# Mutating a minibinder against a putative Se/S carrier protein-like target

Our target was the putative Se/S carrier protein-like domain-containing protein from Bacillota.

Target sequence: MQEYGVVLFYSTHEAMKAEKLAKEAQLNVRIIPTPEKIHASCGFSLKYELAEEAALCARLLQAEVQAEGFYHVKREGLKTEYELREDL

Starting binder sequence: SKLEEAFDVFLDLLDAYPNNEEKLEEEAERLKKKGRKRAYRDMKEVVKAYKEMEKAKSRKEEERIFEKRFPEENSRERLLALMEAIENQ

Structure prediction before any mutation:
């Protein structure tokens, strides 16, 4: 069982900017194709560690990068479950 | 482990195309038409691994299938480069 976060953006440019900002802050992130089960404006999203979520959100806020939404993911091999985080 | 890390990247890719072998093959053809020969070859290996994994009964069997098709030390980097090729279409 793996758990992680996926943050969505309105464009690929914003996702790439978010990745750059997070990596500059030494956060463990990766651009991924947006999971099909998630409805999003952009086909690419940022996978992040849940333990680093607060730091990631702070960096996005500081740089005025607007996230479209946040999901928490539970994965067991080919099986994944997504939870929209409306509080973020 | 290196295997687990590469498998995670593989699964991240498949999450964009769950249960849709045909969309995976369409993506491979787009890469081929764009002249992305290495990415095309690696995407075809992803499709083959997925086809076998559909028959798997356990996560352990899924991992064994992945390792058979992506056994190299650089498999994680190859899959990341594939994701970048898809991103830049």
């Amino acid at each position: 069982m793996q758990e992680y976060g996926v943050v969505l953006f309105y464009s690929t440019h914003e996702a790439m900017k978010a990745e750059k900002l997070a990596k500059e802050a030494q956060l463990n992130v990766r651009i991924i194709p947006t999971p099909e089960k998630i409805h999003a404006s952009c086909g690419f999203s940022l996978k992040y560690e849940l333990a680093e979520e607060a730091a990631l959100c702070a960096r996005l806020l500081q740089a005025e990068v607007q996230a479209e939404g946040f999901y928490h993911v539970k994965r067991e091999g080919l099986k994944t479950e997504y939870e929209l985080r409306e509080d973020l | 482990s290196k295997l687990e890390e590469a498998f995670d990247v593989f699964l991240d890719l498949l999450d964009a195309y769950p249960n849709n072998e045909e969309k995976l093959e369409e993506e491979a053809e787009r890469l081929k038409k764009k002249g992305r020969k290495r990415a095309y070859r690696d995407m075809k290996e992803v499709v083959k691994a997925y086809k076998e994994m559909e028959k798997a009964k356990s996560r352990k069997e899924e991992e064994r299938i992945f390792e058979k098709r992506f056994p190299e030390e650089n498999s994680r980097e190859r899959l990341l480069a594939l994701m970048e090729a898809i991103e830049n279409q």

All the structures and binding effects described here were predicted by a model, not measured in a laboratory.

## Asp8Leu

The first candidate put Asp8Leu into the binder's first helix, and predicted binding was weaker. The aspartate had hydrogen-bonded to target Gln2, whereas leucine, with no polar group on its side chain, could only rest against it. Binder Asp15 also lost its hydrogen bond to target Tyr82, so the cost may have extended along the helix. The starting design remained the incumbent, our best so far.

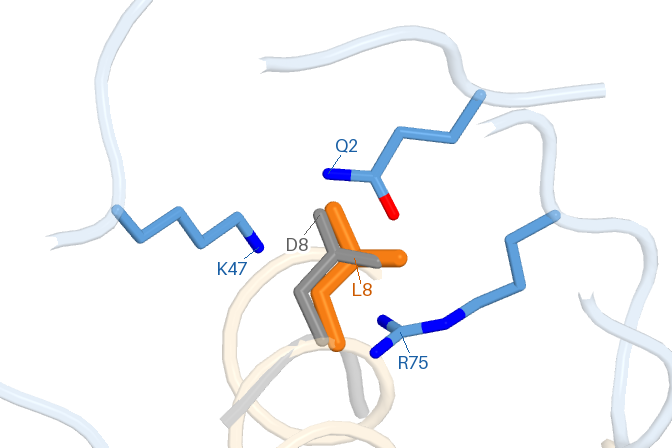
Asp8Leu, with the old side chain in gray, the new one in orange, and target Gln2, Lys47 and Arg75 in blue. Here and below, any dashes link polar atoms that lie close in one sampled model; only those that persist from model to model count as bonds in the text.

## Asp8Glu, Asp15Glu and Leu80Met

Next came Asp8Glu and Asp15Glu in helix 1, with Leu80Met in helix 5. The modelled interface deteriorated, and the incumbent stayed. You would hardly have guessed that from the contacts. Glu8 kept the hydrogen bond to target Gln2, Met80 settled against target Arg30, and Glu15 reached target Thr80. But position 15 lost its salt bridge to target Arg75, a plausible cause that this combination could not isolate.

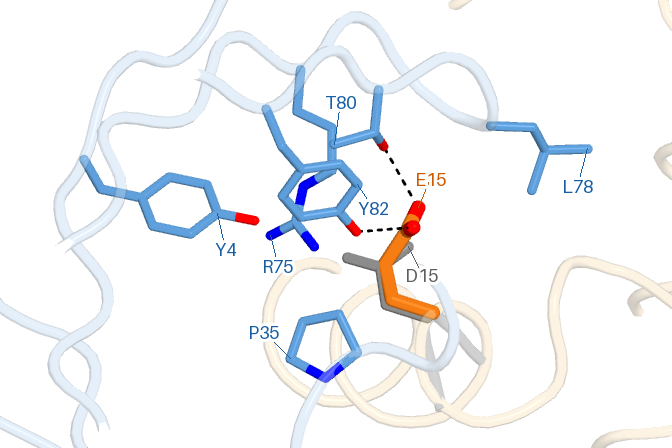
Asp15Glu beside target Pro35, Arg75, Thr80 and Tyr82.

## Pro18Arg, Glu62Lys and Met83Tyr

This candidate combined Pro18Arg in the loop after helix 1, Glu62Lys in helix 4 and Met83Tyr in helix 5. The predicted loss was large, and none was kept. The original residues had touched target Glu36, Leu78, and Ile32 with Pro33, respectively. The mutated binder could not be placed with confidence, so we had no new contacts to tell us whether added charge or bulk was responsible.

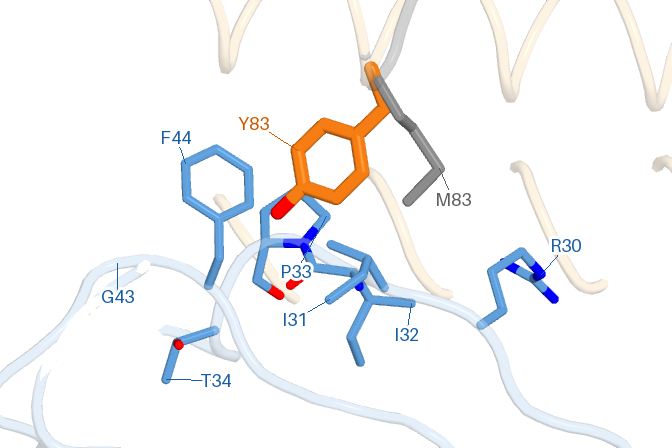
Met83Tyr laid onto the earlier design's pose, near target Ile32, Pro33 and Phe44.

## Pro18Gly

With Pro18Gly alone in that loop, predicted binding was much stronger, and we had a new incumbent. Proline had leaned on target Glu36; glycine only grazed Glu36 and Lys37. Meanwhile, binder Asp8 gained a salt bridge to target Arg75, and binder Asp15 traded its contacts with target Pro35 and Tyr82 for a hydrogen bond to Thr80. Perhaps removing the rigid ring let helix 1 settle more favorably.

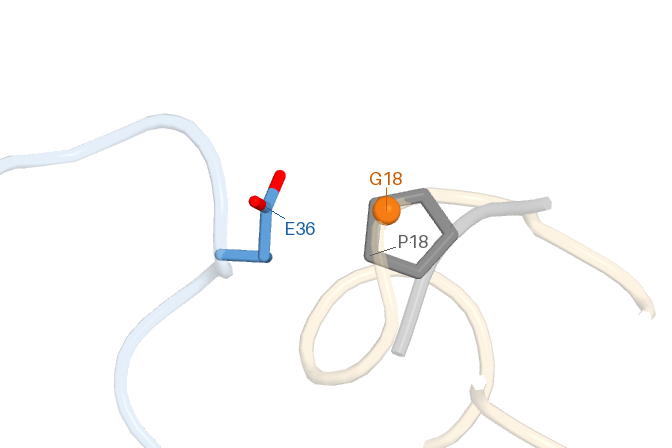
Pro18Gly next to target Glu36.

## Glu62Gln

Over in helix 4, Glu62Gln brought a predicted gain and joined the incumbent. The glutamate had by now been only skimming target Gly77 and Leu78, while glutamine lay against Leu78. A neutral amide was probably easier to accommodate beside that hydrophobic side chain than a charge. Elsewhere, binder Leu11 gained a backbone hydrogen bond to target Arg75, though binder Met53 lost its packing with target Leu78.

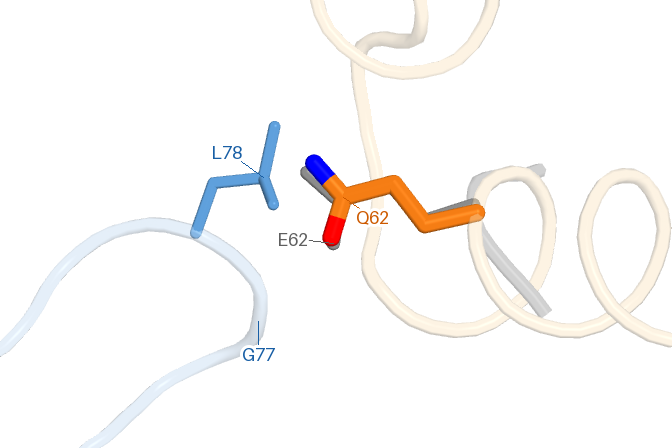
Glu62Gln beside target Gly77 and Leu78.

## Leu11Ile

What about Leu11Ile, in helix 1? The modelled interface deteriorated sharply, so leucine stayed. It had fitted against target Arg75 and Gly77. Isoleucine still touched Arg75, but lost Gly77 and the backbone hydrogen bond, and binder Asp15 swung from target Thr80 to Tyr82. These side chains are equal in size, so the likely trouble was shape: isoleucine branches closer to the backbone.

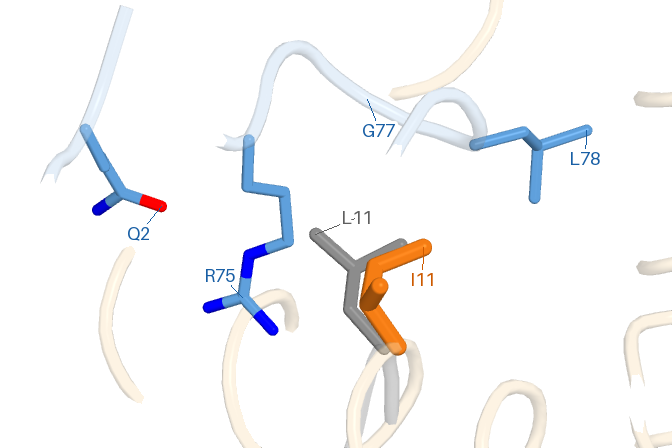
Leu11Ile with target Gln2, Arg75, Gly77 and Leu78.

## Gly18Arg

Back in the loop, the Gly18Arg candidate was predicted to bind worse and was dropped. Yet arginine touched target Glu36 and Lys37 and made a backbone hydrogen bond to Glu36, where glycine had made almost no contact. The contacts did not explain the loss. Taken with proline, it suggested that glycine's backbone freedom mattered more here than side-chain contact.

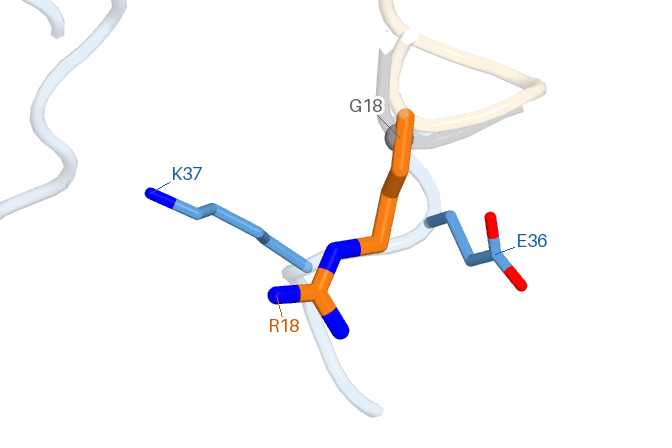
Gly18Arg alongside target Glu36 and Lys37.

## Asp12Thr

For Asp12Thr, in helix 1, the predicted effect was strongly negative, and the incumbent held. The aspartate had formed salt bridges with target Arg30, Lys47 and Arg75, a basic cluster on the strands. With threonine, no reliable binding arrangement emerged. Since nothing else was mutated, a reasonable inference was that a negative charge here anchored the binder.

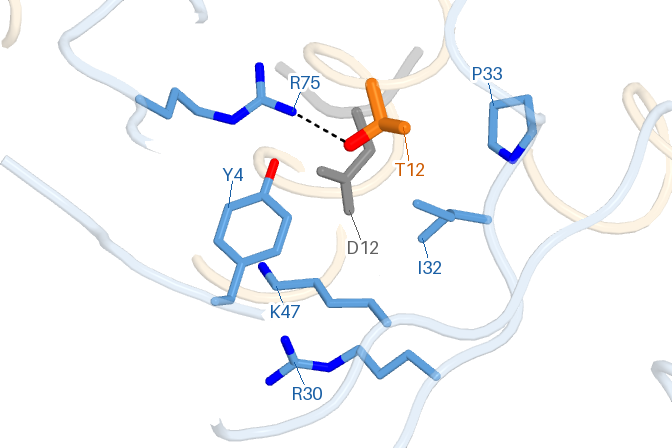
Asp12Thr among target Arg30, Ile32, Lys47 and Arg75.

## Leu11Ser, Asp15Arg and Gln62Phe

Leu11Ser and Asp15Arg in helix 1 arrived with Gln62Phe in helix 4. Predicted binding was far weaker, and all were discarded. The complex was too uncertain to read new contacts from. Serine would offer little of leucine's packing on target Arg75 and Gly77, and arginine would put a positive charge where aspartate had paired with Arg75, but we could not apportion the blame.

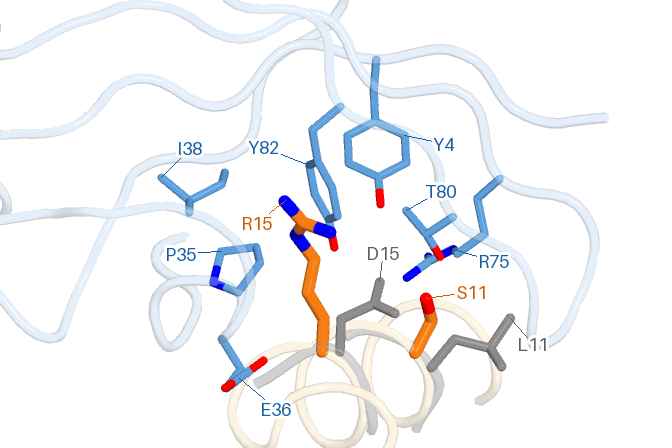
Asp15Arg and Leu11Ser laid onto the earlier design's pose, near target Glu36, Arg75, Thr80 and Tyr82.

## Tyr17Leu, Asn19Gln and Glu87Phe

Then came Tyr17Leu at the end of helix 1, Asn19Gln in the following loop and Glu87Phe in helix 5. The modelled interface improved, and this candidate became the incumbent. Phe87 lay against target Pro33 and Phe44, where glutamate had reached only Phe44; an aromatic ring plausibly suited that nonpolar patch. Gln19 kept the hydrogen bond to the backbone of target Leu78 and added packing, while position 17 still only brushed target Glu36.

Binder Met53 also regained target Leu78. Against that, the binder lost Leu11's backbone bond to target Arg75, Asp12's contact with target Ile32 and Lys23's salt bridge to target Glu36. No mutation could claim the gain alone.

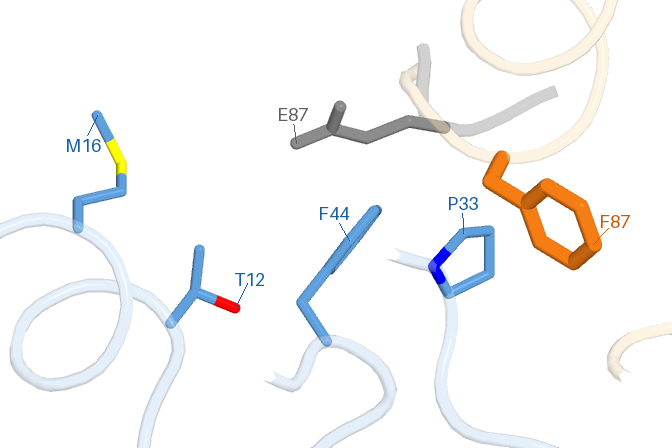
Glu87Phe with target Thr12, Met16, Pro33 and Phe44.

## Leu11Tyr, Gly18Ile and Gln19Tyr

Combining Leu11Tyr in helix 1 with Gly18Ile and Gln19Tyr in the loop gave a large predicted loss, leaving the incumbent in place. The old residues had faced target Arg75, Gly77, Glu36 and Leu78; with their larger replacements, the binder's position was uncertain. Crowding was possible, and positions 11 and 18 had each already been sensitive to single mutations.

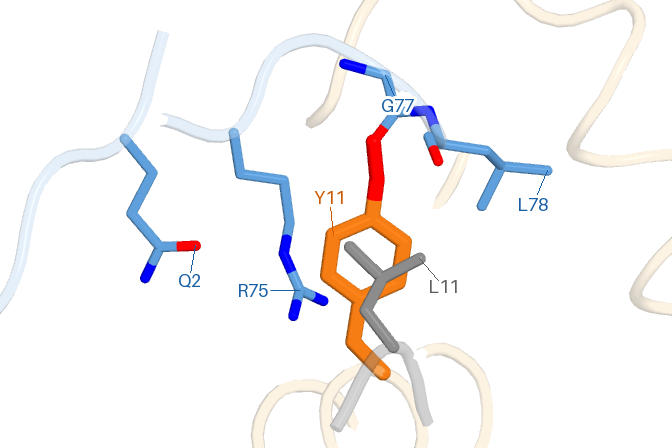
Leu11Tyr near target Gln2, Arg75, Gly77 and Leu78.

## Asp8His, Leu14Phe and Asn88Tyr

The next candidate carried Asp8His and Leu14Phe in helix 1, plus Asn88Tyr in the binder's tail. Its predicted effect was negative, and it was set aside. Phe14 and Tyr88 made fuller contact with target Leu78 and Phe44, respectively. His8 preserved the hydrogen bonds to target Gln2 and Arg75 but lost the Arg75 salt bridge, which may have outweighed the extra packing.

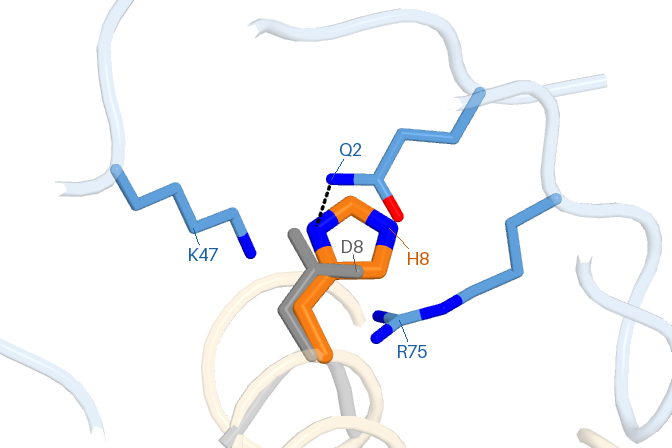
Asp8His beside target Gln2, Lys47 and Arg75.

## Gln19Asn

Gln19Asn restored the loop's original residue, and predicted binding was essentially unchanged, so the incumbent kept glutamine. The shorter asparagine gave up both the hydrogen bond and the packing with target Leu78. Those contacts apparently counted for little, which pointed toward positions 17 or 87 as the source of the earlier joint gain.

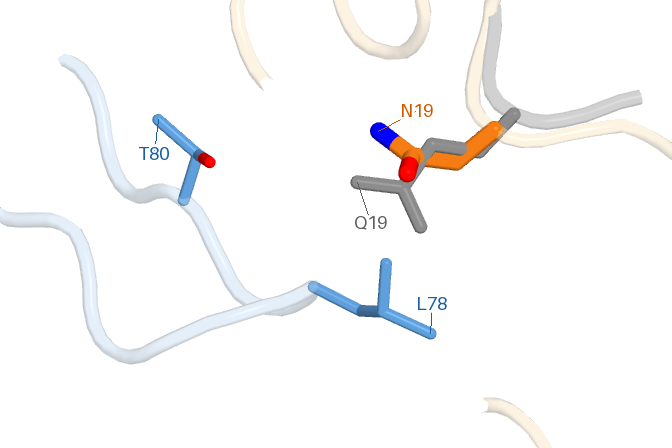
Gln19Asn next to target Leu78 and Thr80.

## Tyr50Phe

In helix 3, Tyr50Phe had a neutral predicted effect and was not adopted. Either ring rested against target Leu78, suggesting that the tyrosine's hydroxyl contributed little to this contact.

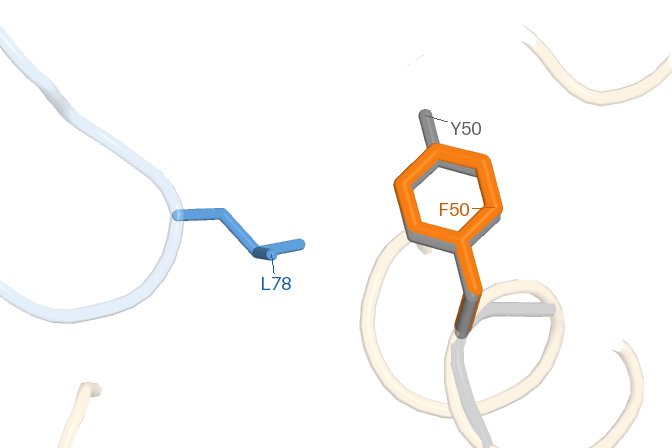
Tyr50Phe beside target Leu78.

## Glu54Asp

A turn further along helix 3, Glu54Asp left the modelled interface about as good as before, and the incumbent stood. Both acids hardly reached target Leu78, so shortening the side chain probably had little to disturb. Binder Asn88 picked up contact with target Phe44, without evident benefit.

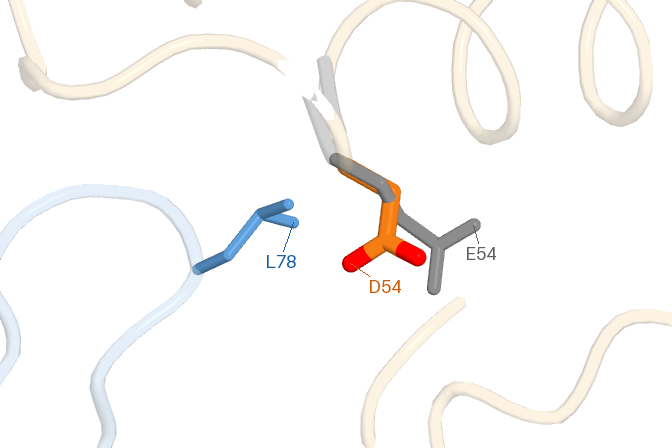
Glu54Asp near target Leu78.

## Gln19Met, Glu54Lys and Phe87Asp

With Gln19Met in the loop, Glu54Lys in helix 3 and Phe87Asp in helix 5, the candidate was predicted to bind worse and went no further. Met19 still touched target Leu78 but lost the hydrogen bond, which had already seemed dispensable, and Lys54 stayed peripheral. Asp87 still met target Pro33 and Phe44, but presented a charge to a nonpolar surface. That made it the leading suspect, though it was never tested alone.

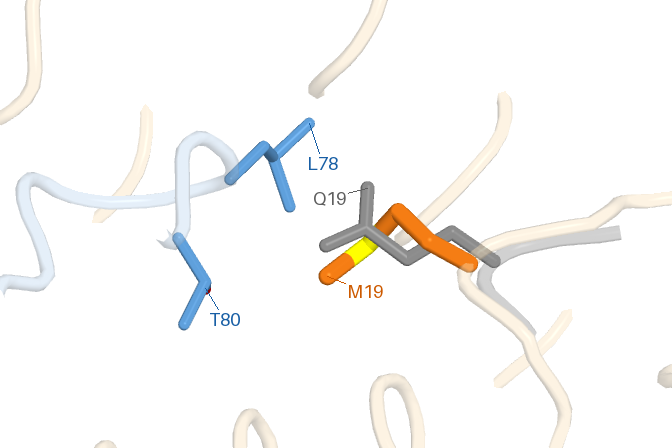
Gln19Met with target Leu78 and Thr80.

## Asp15Asn

Returning to helix 1, Asp15Asn produced a predicted loss, and aspartate was retained. Asparagine kept the backbone bond to target Glu36 and the hydrogen bond to target Thr80, but the salt bridge to target Arg75 became an ordinary hydrogen bond. Contacts shifted elsewhere too: binder Lys23 regained target Glu36, and binder Met83 left target Pro33. Still, with side chains so alike in shape, the missing charge was the simplest explanation.

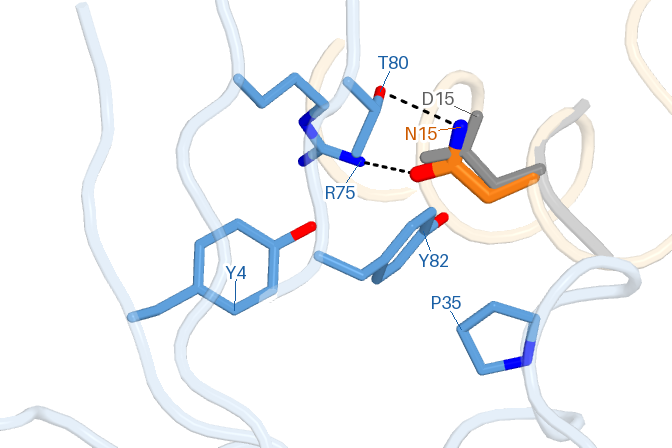
Asp15Asn among target Pro35, Arg75, Thr80 and Tyr82.

## Asp12Glu, Arg59Glu and Glu72Asp

Asp12Glu in helix 1 came with Arg59Glu in helix 4 and Glu72Asp in the loop before helix 5. Predicted binding held about level, and the incumbent remained. Glu12 kept the salt bridges to target Arg30 and Lys47, lost the one to Arg75 and touched Ile32. Position 59 stayed against target Glu76, adding contact with Gly77 and a hydrogen bond to the backbone of Met1. Position 72 had no lasting target contact either way. A longer acid at 12 thus seemed tolerable, although gains and losses may have cancelled.

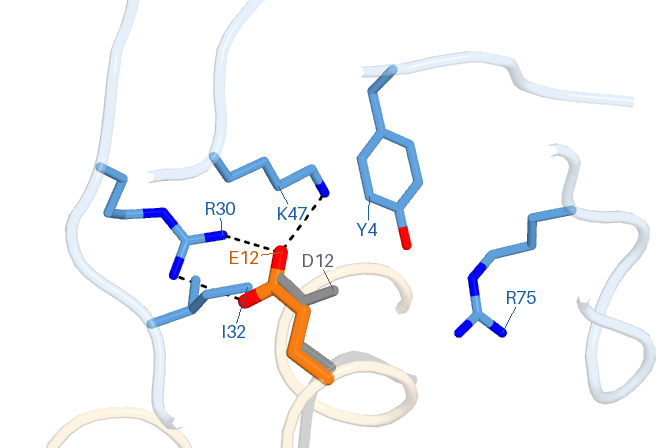
Asp12Glu with target Arg30, Ile32, Lys47 and Arg75.

## Pro18Gly, Glu62Gln, Tyr17Leu, Asn19Gln and Glu87Phe together

The best design overall carried these five mutations. It was predicted to bind far better than the start, and its interface was modelled with confidence.

Final binder sequence: SKLEEAFDVFLDLLDALGQNEEKLEEEAERLKKKGRKRAYRDMKEVVKAYKEMEKAKSRKEQERIFEKRFPEENSRERLLALMEAIFNQ

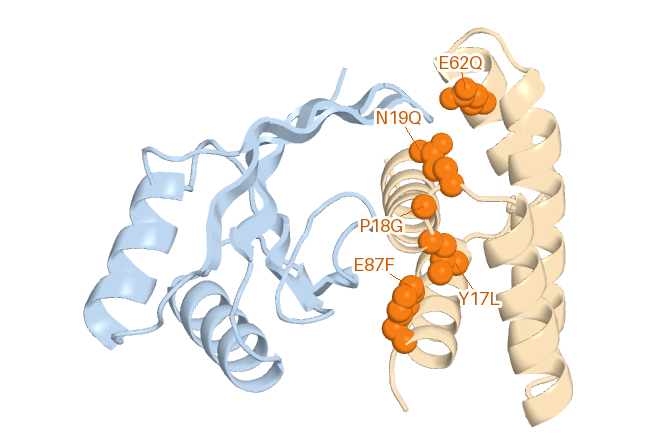
The whole final complex, with the target in pale blue, the binder in pale orange and the side chains that differ from the start as orange spheres.

So what did this target want from a binder? Above all, the predictions favored an acidic face on helix 1, with Asp12 meeting target Arg30, Lys47 and Arg75, and Asp8 and Asp15 also pairing with Arg75. They favored leucine at binder position 11, against target Arg75 and Gly77, and glycine at 18, just beyond the helix.

Around that core, they favored uncharged partners for the target's nonpolar side chains. Binder Gln62, Tyr50 and Met53 gathered around target Leu78. Binder Met83 and Phe87 covered target Pro33, with Phe87 also on target Phe44, though the evidence for that patch came only from combined mutations. Binder positions 19, 50 and 54 accepted conservative changes.

The things to avoid, by these predictions, were removing the negative charge at 8, 12 or 15, reshaping Leu11, replacing Gly18 with something bulky or rigid, and probably putting a charge at 87. Extra contacts alone were no assurance of stronger predicted binding.